Engineer: The target is the chromate resistance protein from Gordonia: MTEAWVMLVYRVPREPSTPRIAIWRKLRRYGAYQLTDGVVLLPASPRTREQLEWVAEDAVSAGGSGEVWEAAPTNPAELERIRTELQEARGAEYAEIVAEAQHVAEHADPAKQLGALRRRFREITRRDHFPTESRETARQALRTLADQVVEAEPARPS

The starting nanobody, numbered sequentially along its chain, is: QVQLQESGGGLVQAGGSLRLSCAASGSIFGFYAYTWYRQAPGKQREWVATMYSESFILYASSVEGRFTLSRDNAKNTVYLQMNSLKPEDTAVYYCNLDYNGKDYWGQGTQVTVSS

Modelled complex:
Amino acid sequence: MTEAWVMLVYRVPREPSTPRIAIWRKLRRYGAYQLTDGVVLLPASPRTREQLEWVAEDAVSAGGSGEVWEAAPTNPAELERIRTELQEARGAEYAEIVAEAQHVAEHADPAKQLGALRRRFREITRRDHFPTESRETARQALRTLADQVVEAEPARPS
Amino acid sequence: QVQLQESGGGLVQAGGSLRLSCAASGSIFGFYAYTWYRQAPGKQREWVATMYSESFILYASSVEGRFTLSRDNAKNTVYLQMNSLKPEDTAVYYCNLDYNGKDYWGQGTQVTVSS
């Protein structure tokens, strides 16, 4: 099965910084792989193509340039490296959720903190193009924390 | 939720050095970027430097080679080392954190470089 990617090649002036930082923010939110400065990849889909087309428009509006291509690495080892790096990036984000879940009892409002962790987990899953066991580890940590928060609250009829 | 506190500003003679700190209170998770801006009286706010990661840092041309960003992850603190200071560097310096799609700002720290 051949895997296709969408590639954005873009340039944004160093100054002013606000549009440049906004573009970086979007690309991180989409889970894009940075091949090199000004070149990013996402697995090809109608959604990811549209996302990169929006960023290309942003780059043009900022006084730069942006082009979206369909592409694939010709070397299978390079493809595996890209997948692994994306998986490691998500794994680091899930590990932060797991670590924070261990410290939620130290907060004044653990139920509110659990809600924030759940929202962050959902945001990570939206950019998790190649899920691994780290996603399930984080899901389990949140489930365990949810049980602990319920046990710590006074019983309620419901 | 996240609050930023700048420190390290002060009065220094031209050619001197200062180290600004930006300490974040609260938990920081996921991806984030730190940016320093500065604003002199009567002027527009000017971008100084952005750290996207420890290996991806950009500087304004007016400070490149003189200023260095670094961070201490254990303290949730970013540092701006400012060397070879010039009177033109006199400004209030602001730290900005872009975290989970929101911008957080400190109150600023004054840097004054006398000739």

Analyst: Every structure and binding outcome here is computed, not measured.

Engineer: Up, down or flat: how do the binder mutations Phe31→Tyr and Tyr99→Asn together affect binding?

Analyst: Down, in the prediction. In CDR1, Phe31 rests against the target's Arg28, Arg29 and Arg127, while Tyr99 in CDR3 has no stable partner. The mutant cannot be placed reliably, and neither mutation can be singled out.

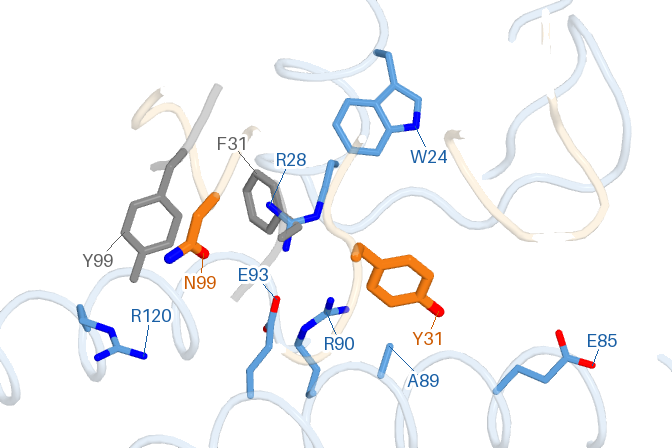
Phe31→Tyr and Tyr99→Asn near target Arg28, Glu93 and Arg120, with old side chains gray, new ones orange and target residues blue. Here and below, any dashes link polar atoms that lie close in one sampled model; the text goes by what most predictions agree on, which may be fewer bonds.

Engineer: Does Tyr59→Asn in CDR2 improve on the starting design?

Analyst: No, predicted binding is on a par. Tyr59 hydrogen-bonds to target Arg14 through its backbone, so its ring may matter little, though the mutant's pose is too uncertain to confirm that the bond survives.

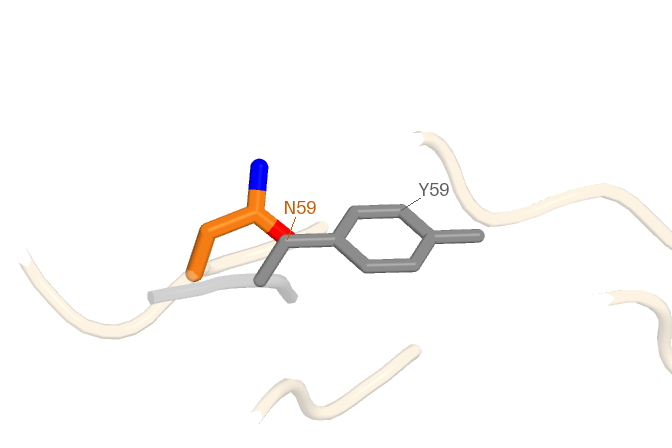
Tyr59→Asn, with no target residue close enough to draw.

Engineer: Gly30→Arg in CDR1: good idea or bad idea?

Analyst: Good idea, predicted affinity rises. Glycine only grazes target Glu96, whereas arginine forms a salt bridge with Glu88, probably suiting this acidic stretch. The binder's Phe31 also shifts from Arg28 onto Glu88 and Ala89. This mutant becomes the working design.

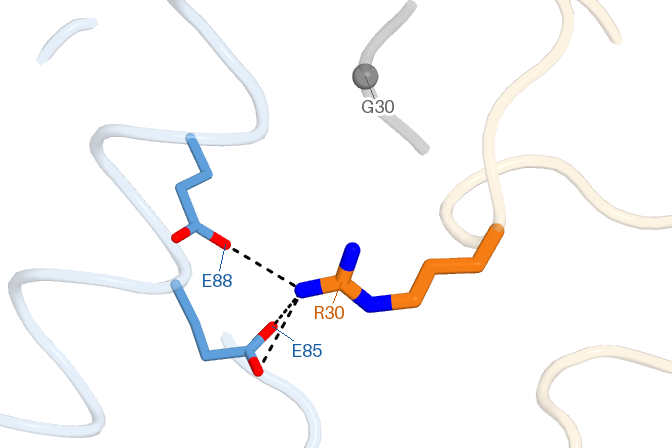
Gly30→Arg near target Glu85 and Glu88, with the old binder laid onto the new pose.

Engineer: Do Phe56→Leu and Gly101→Glu weaken the interaction?

Analyst: No, the modelled interaction tightens, and both carry forward. In CDR2, Leu56 keeps phenylalanine's contacts with target Gln34 and Asp37. In CDR3, Glu101 lies against target Arg29 and forms a salt bridge where glycine had no lasting contact. That pairing is a plausible cause, but the mutations are not separated.

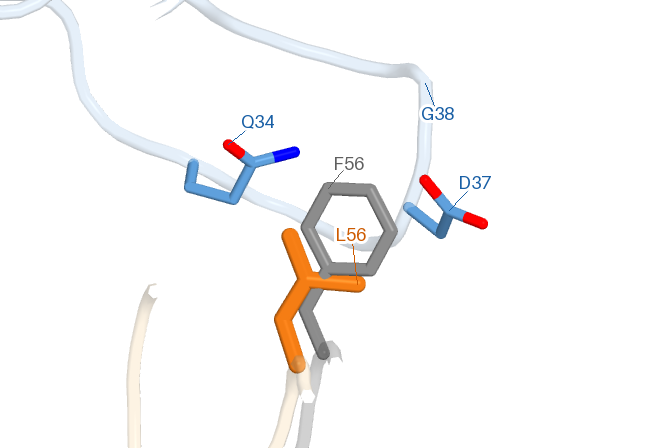
Phe56→Leu beside target Gln34, Asp37 and Gly38.

Engineer: Tell me whether Phe29→Asn with Tyr99→Lys affects binding.

Analyst: It seems to: predicted binding weakens sharply. In the working design, CDR1's Phe29 touches target Ala92, and Tyr99 now leans on Glu96 and hydrogen-bonds to it. The mutant has no dependable pose. Losing either ring, or both, could be responsible.

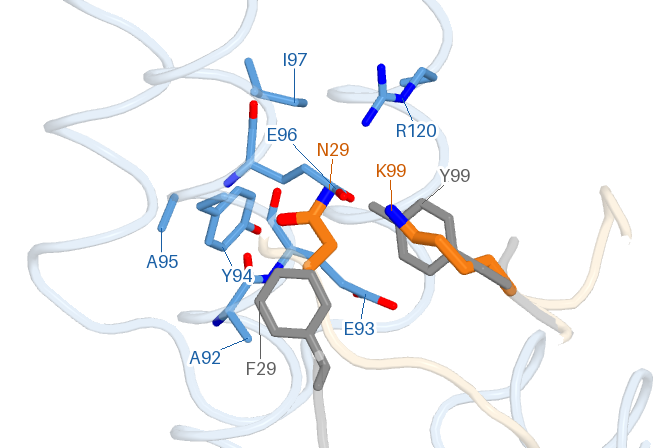
Tyr99→Lys and Phe29→Asn laid onto the earlier pose, near target Ala92, Glu96 and Arg120.

Engineer: Does Tyr59→Phe enhance binding?

Analyst: No, computed binding is essentially unaltered. The backbone bond to target Arg14 persists, so the hydroxyl looks dispensable. Elsewhere, binder Ser27 picks up Ala92 and Glu96 while Glu101 stops packing against Arg29. Tyr59 stays.

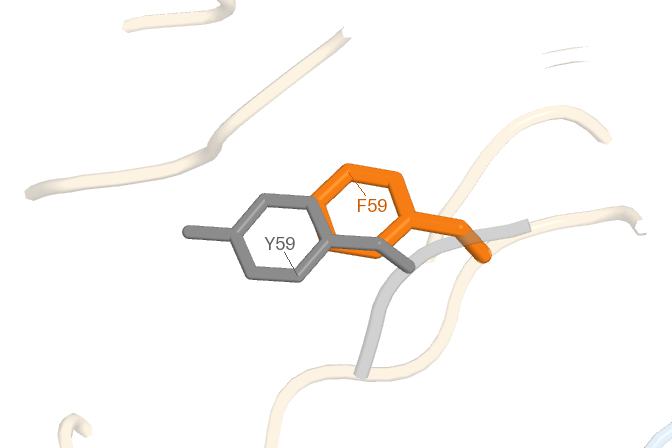
Tyr59→Phe, with no target residue near enough to show.

Engineer: And Phe31→Trp: up, down or flat?

Analyst: Flat, as modelled. Phe31 touches target Ala89 and makes a backbone hydrogen bond to Arg28. Tryptophan spreads across Glu88, Ala89 and Ala92 but loses that bond, perhaps an even trade. Phe31 remains.

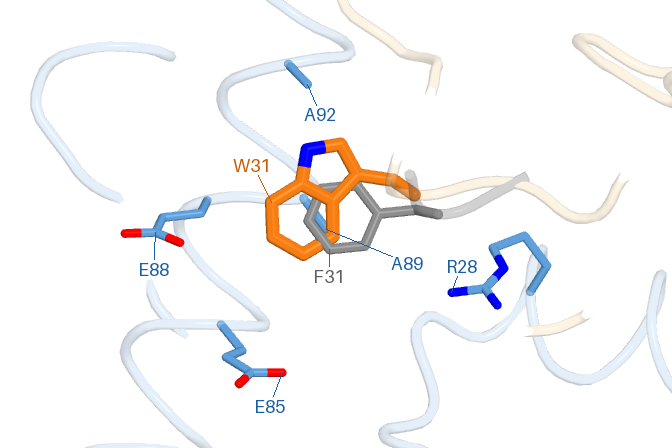
Phe31→Trp near target Arg28, Glu88, Ala89 and Ala92.

Engineer: Compared with the working design, does Glu101→Phe bind better?

Analyst: Yes, predicted binding improves, and Phe101 is kept. The salt bridge to target Arg29 goes, and binder Asp98 no longer packs against Arg25, but the ring nestles among Arg25, Arg28, Arg29 and Arg127. Arginine's flat, charged end can stack on aromatic rings, so this broad contact may outweigh one ion pair.

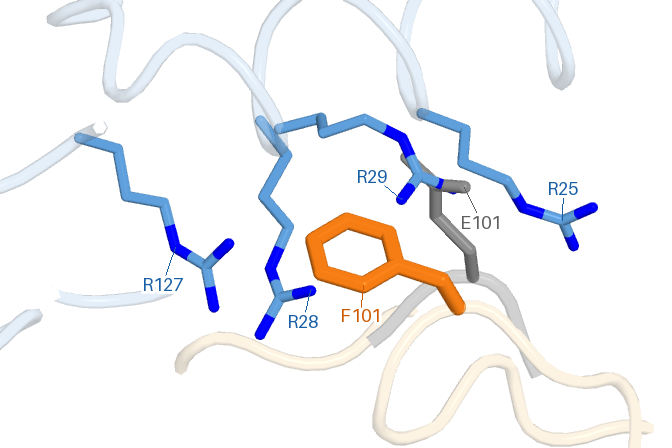
Glu101→Phe among target Arg25, Arg28, Arg29 and Arg127.

Engineer: Is Tyr52→Asp in CDR2 a good idea or a bad one?

Analyst: A bad one for predicted binding, which drops steeply. Tyr52 hydrogen-bonds to target Arg20 and covers Ile21 and Trp24, while the mutant has no trustworthy pose. Aspartate might complement arginine, but it is probably too short and polar for that hydrophobic surface.

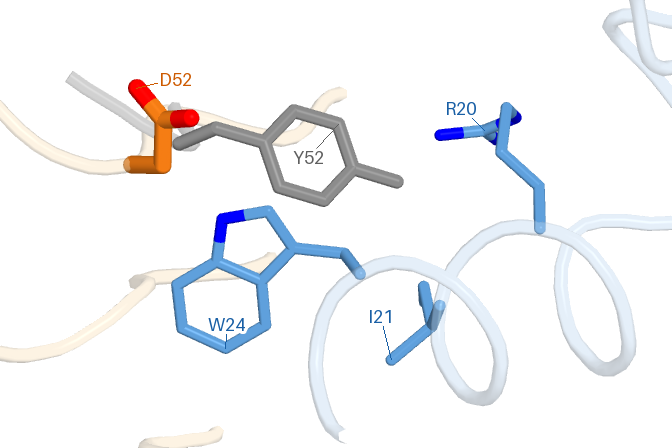
Tyr52→Asp laid onto the earlier pose, beside target Arg20, Ile21 and Trp24.

Engineer: Does Phe31→Tyr with Tyr59→Arg weaken the interaction?

Analyst: Yes, it is predicted to. Tyr31 keeps the packing against target Glu88, Ala89 and Ala92, and Arg59 keeps the backbone bond to Arg14. Position 31 loses its bond to Arg28, but tryptophan lost that without penalty, so the contacts leave the decline unexplained.

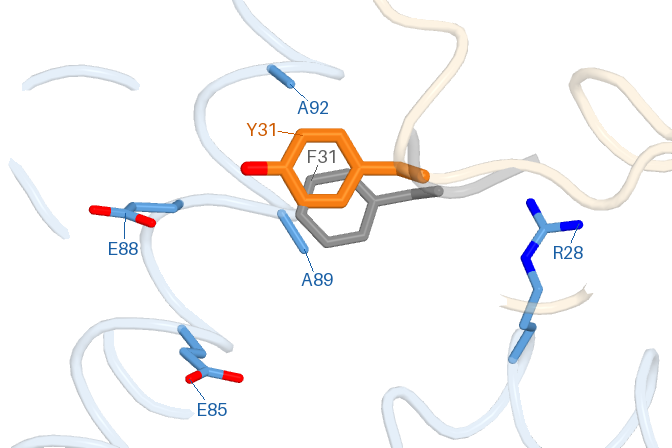
Phe31→Tyr near target Arg28, Glu88, Ala89 and Ala92.

Engineer: Tell me whether Ala33→Pro in CDR1 makes a difference.

Analyst: It seems to: modelled binding improves, and Pro33 joins the working design. Alanine contacts target Trp24, whereas proline meets Arg28. Proline also restricts the backbone, which may hold the loop in a useful shape.

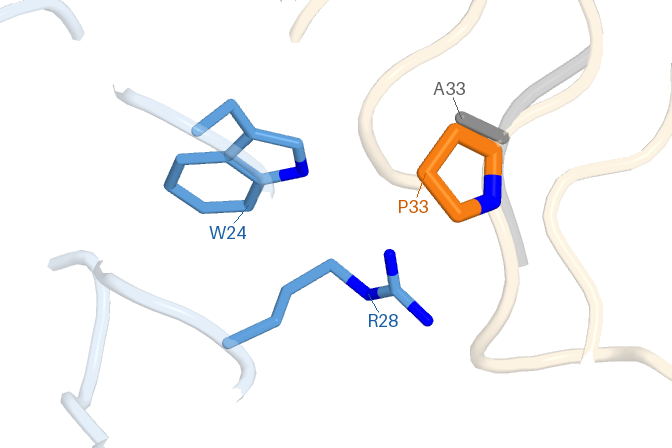
Ala33→Pro beside target Trp24 and Arg28.

Engineer: Does Tyr99→Phe enhance binding?

Analyst: No, it reduces predicted binding. Here Tyr99 lies against target Glu96 and Arg120 and hydrogen-bonds to both, while phenylalanine only brushes them. Elsewhere, binder Pro33 gains Trp24 and Tyr52 loses Ile21. Since only a hydroxyl is removed, that group probably anchors the ring.

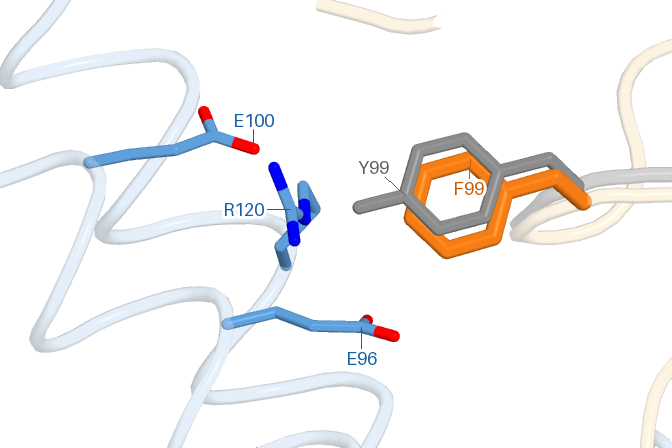
Tyr99→Phe near target Glu96, Glu100 and Arg120.

Engineer: Up, down or flat for Phe101→Asn?

Analyst: Far down, in the prediction. The ring's contact with the target's arginine cluster shrinks to a faint touch on Arg29. Binder Tyr52 also loses its bond to Arg20, and Tyr32 trades Glu96 for Glu93 as Ser27 takes up Glu96. Asparagine offers neither phenylalanine's broad face nor glutamate's charge, which likely explains the fall.

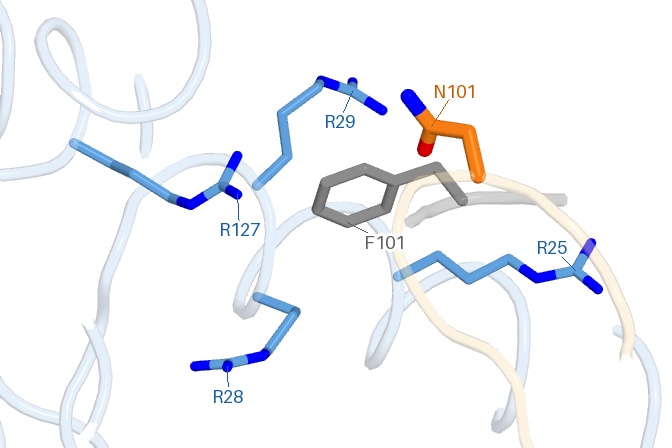
Phe101→Asn among target Arg25, Arg28, Arg29 and Arg127.

Engineer: Does Phe29→Asn with Asp103→Phe improve on the working design?

Analyst: No, computed binding declines greatly, with no reliable pose. Phe29 only skims target Glu96 here, while Asp103 in CDR3 forms a salt bridge with Arg25. Losing that bridge could hurt, but Asn29 has now appeared in two much poorer mutants, and neither isolates it.

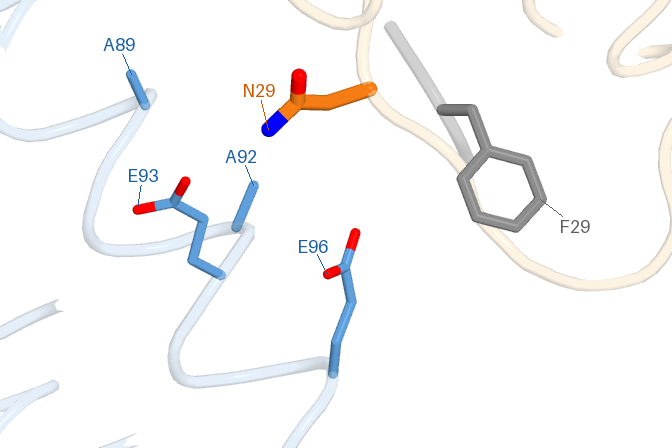
Phe29→Asn laid onto the earlier pose, near target Ala92, Glu93 and Glu96.

Engineer: Ser53→Thr in CDR2: good idea or bad?

Analyst: Good idea, predicted affinity rises, and it is kept. Serine's hydrogen bond to target Gln34 gives way to packing against Trp24, plausibly through threonine's extra methyl. CDR1 also shifts: Phe29 settles onto Ala95 and Glu96, Arg30 releases Glu88, and Phe31 leaves Glu88 and Ala89. The gain may therefore not be purely local.

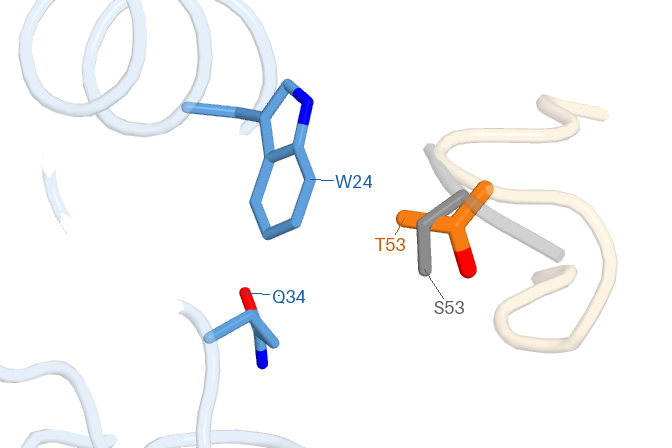
Ser53→Thr beside target Trp24 and Gln34.

Engineer: Which design is best overall?

Analyst: That last mutant, carrying Gly30→Arg, Ala33→Pro, Ser53→Thr, Phe56→Leu and Gly101→Phe. It has a confidently modelled interface and is predicted to bind far better than the start. Its sequence is: QVQLQESGGGLVQAGGSLRLSCAASGSIFRFYPYTWYRQAPGKQREWVATMYTESLILYASSVEGRFTLSRDNAKNTVYLQMNSLKPEDTAVYYCNLDYNFKDYWGQGTQVTVSS

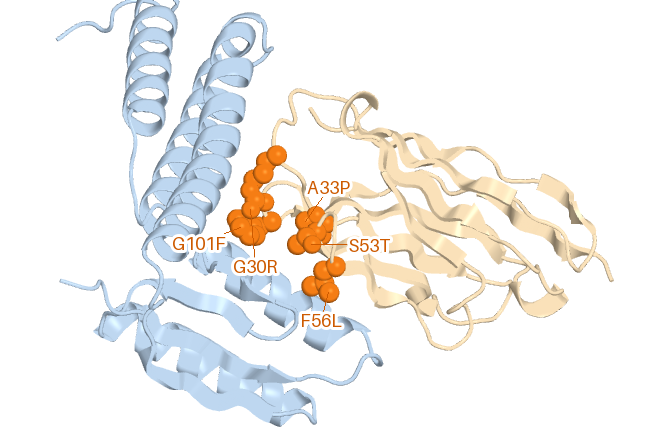
The final complex, target pale blue and binder pale orange, with side chains that differ from the start as orange spheres.

Engineer: What does this target want from a binder?

Analyst: The predictions favor an aromatic ring at binder position 101 against the target's Arg25, Arg28, Arg29 and Arg127, with the binder's acidic Asp98 and Asp103 pairing with Arg25. Around target Trp24, they favor tyrosine at 52, which also bonds to Arg20, and threonine at 53, with Leu56 alongside and Pro33 against Arg28.

On the target's acidic stretch, they favor arginine at 30, which ends up paired with Glu93 despite nearby Arg28 and Arg90. Position 99 wants tyrosine's hydroxyl, finally bonded to target Arg120. The binder's framework Trp47 and Glu64 hold the region around target Arg14, where position 59 contributes through its backbone and tolerates some variation.

The predictions argue against small polar replacements for the rings at 52 and 101, and against removing the hydroxyl at 99. Asparagine at 29, tyrosine at 31, arginine at 59 and phenylalanine at 103 also look best avoided, though each appears only alongside another mutation.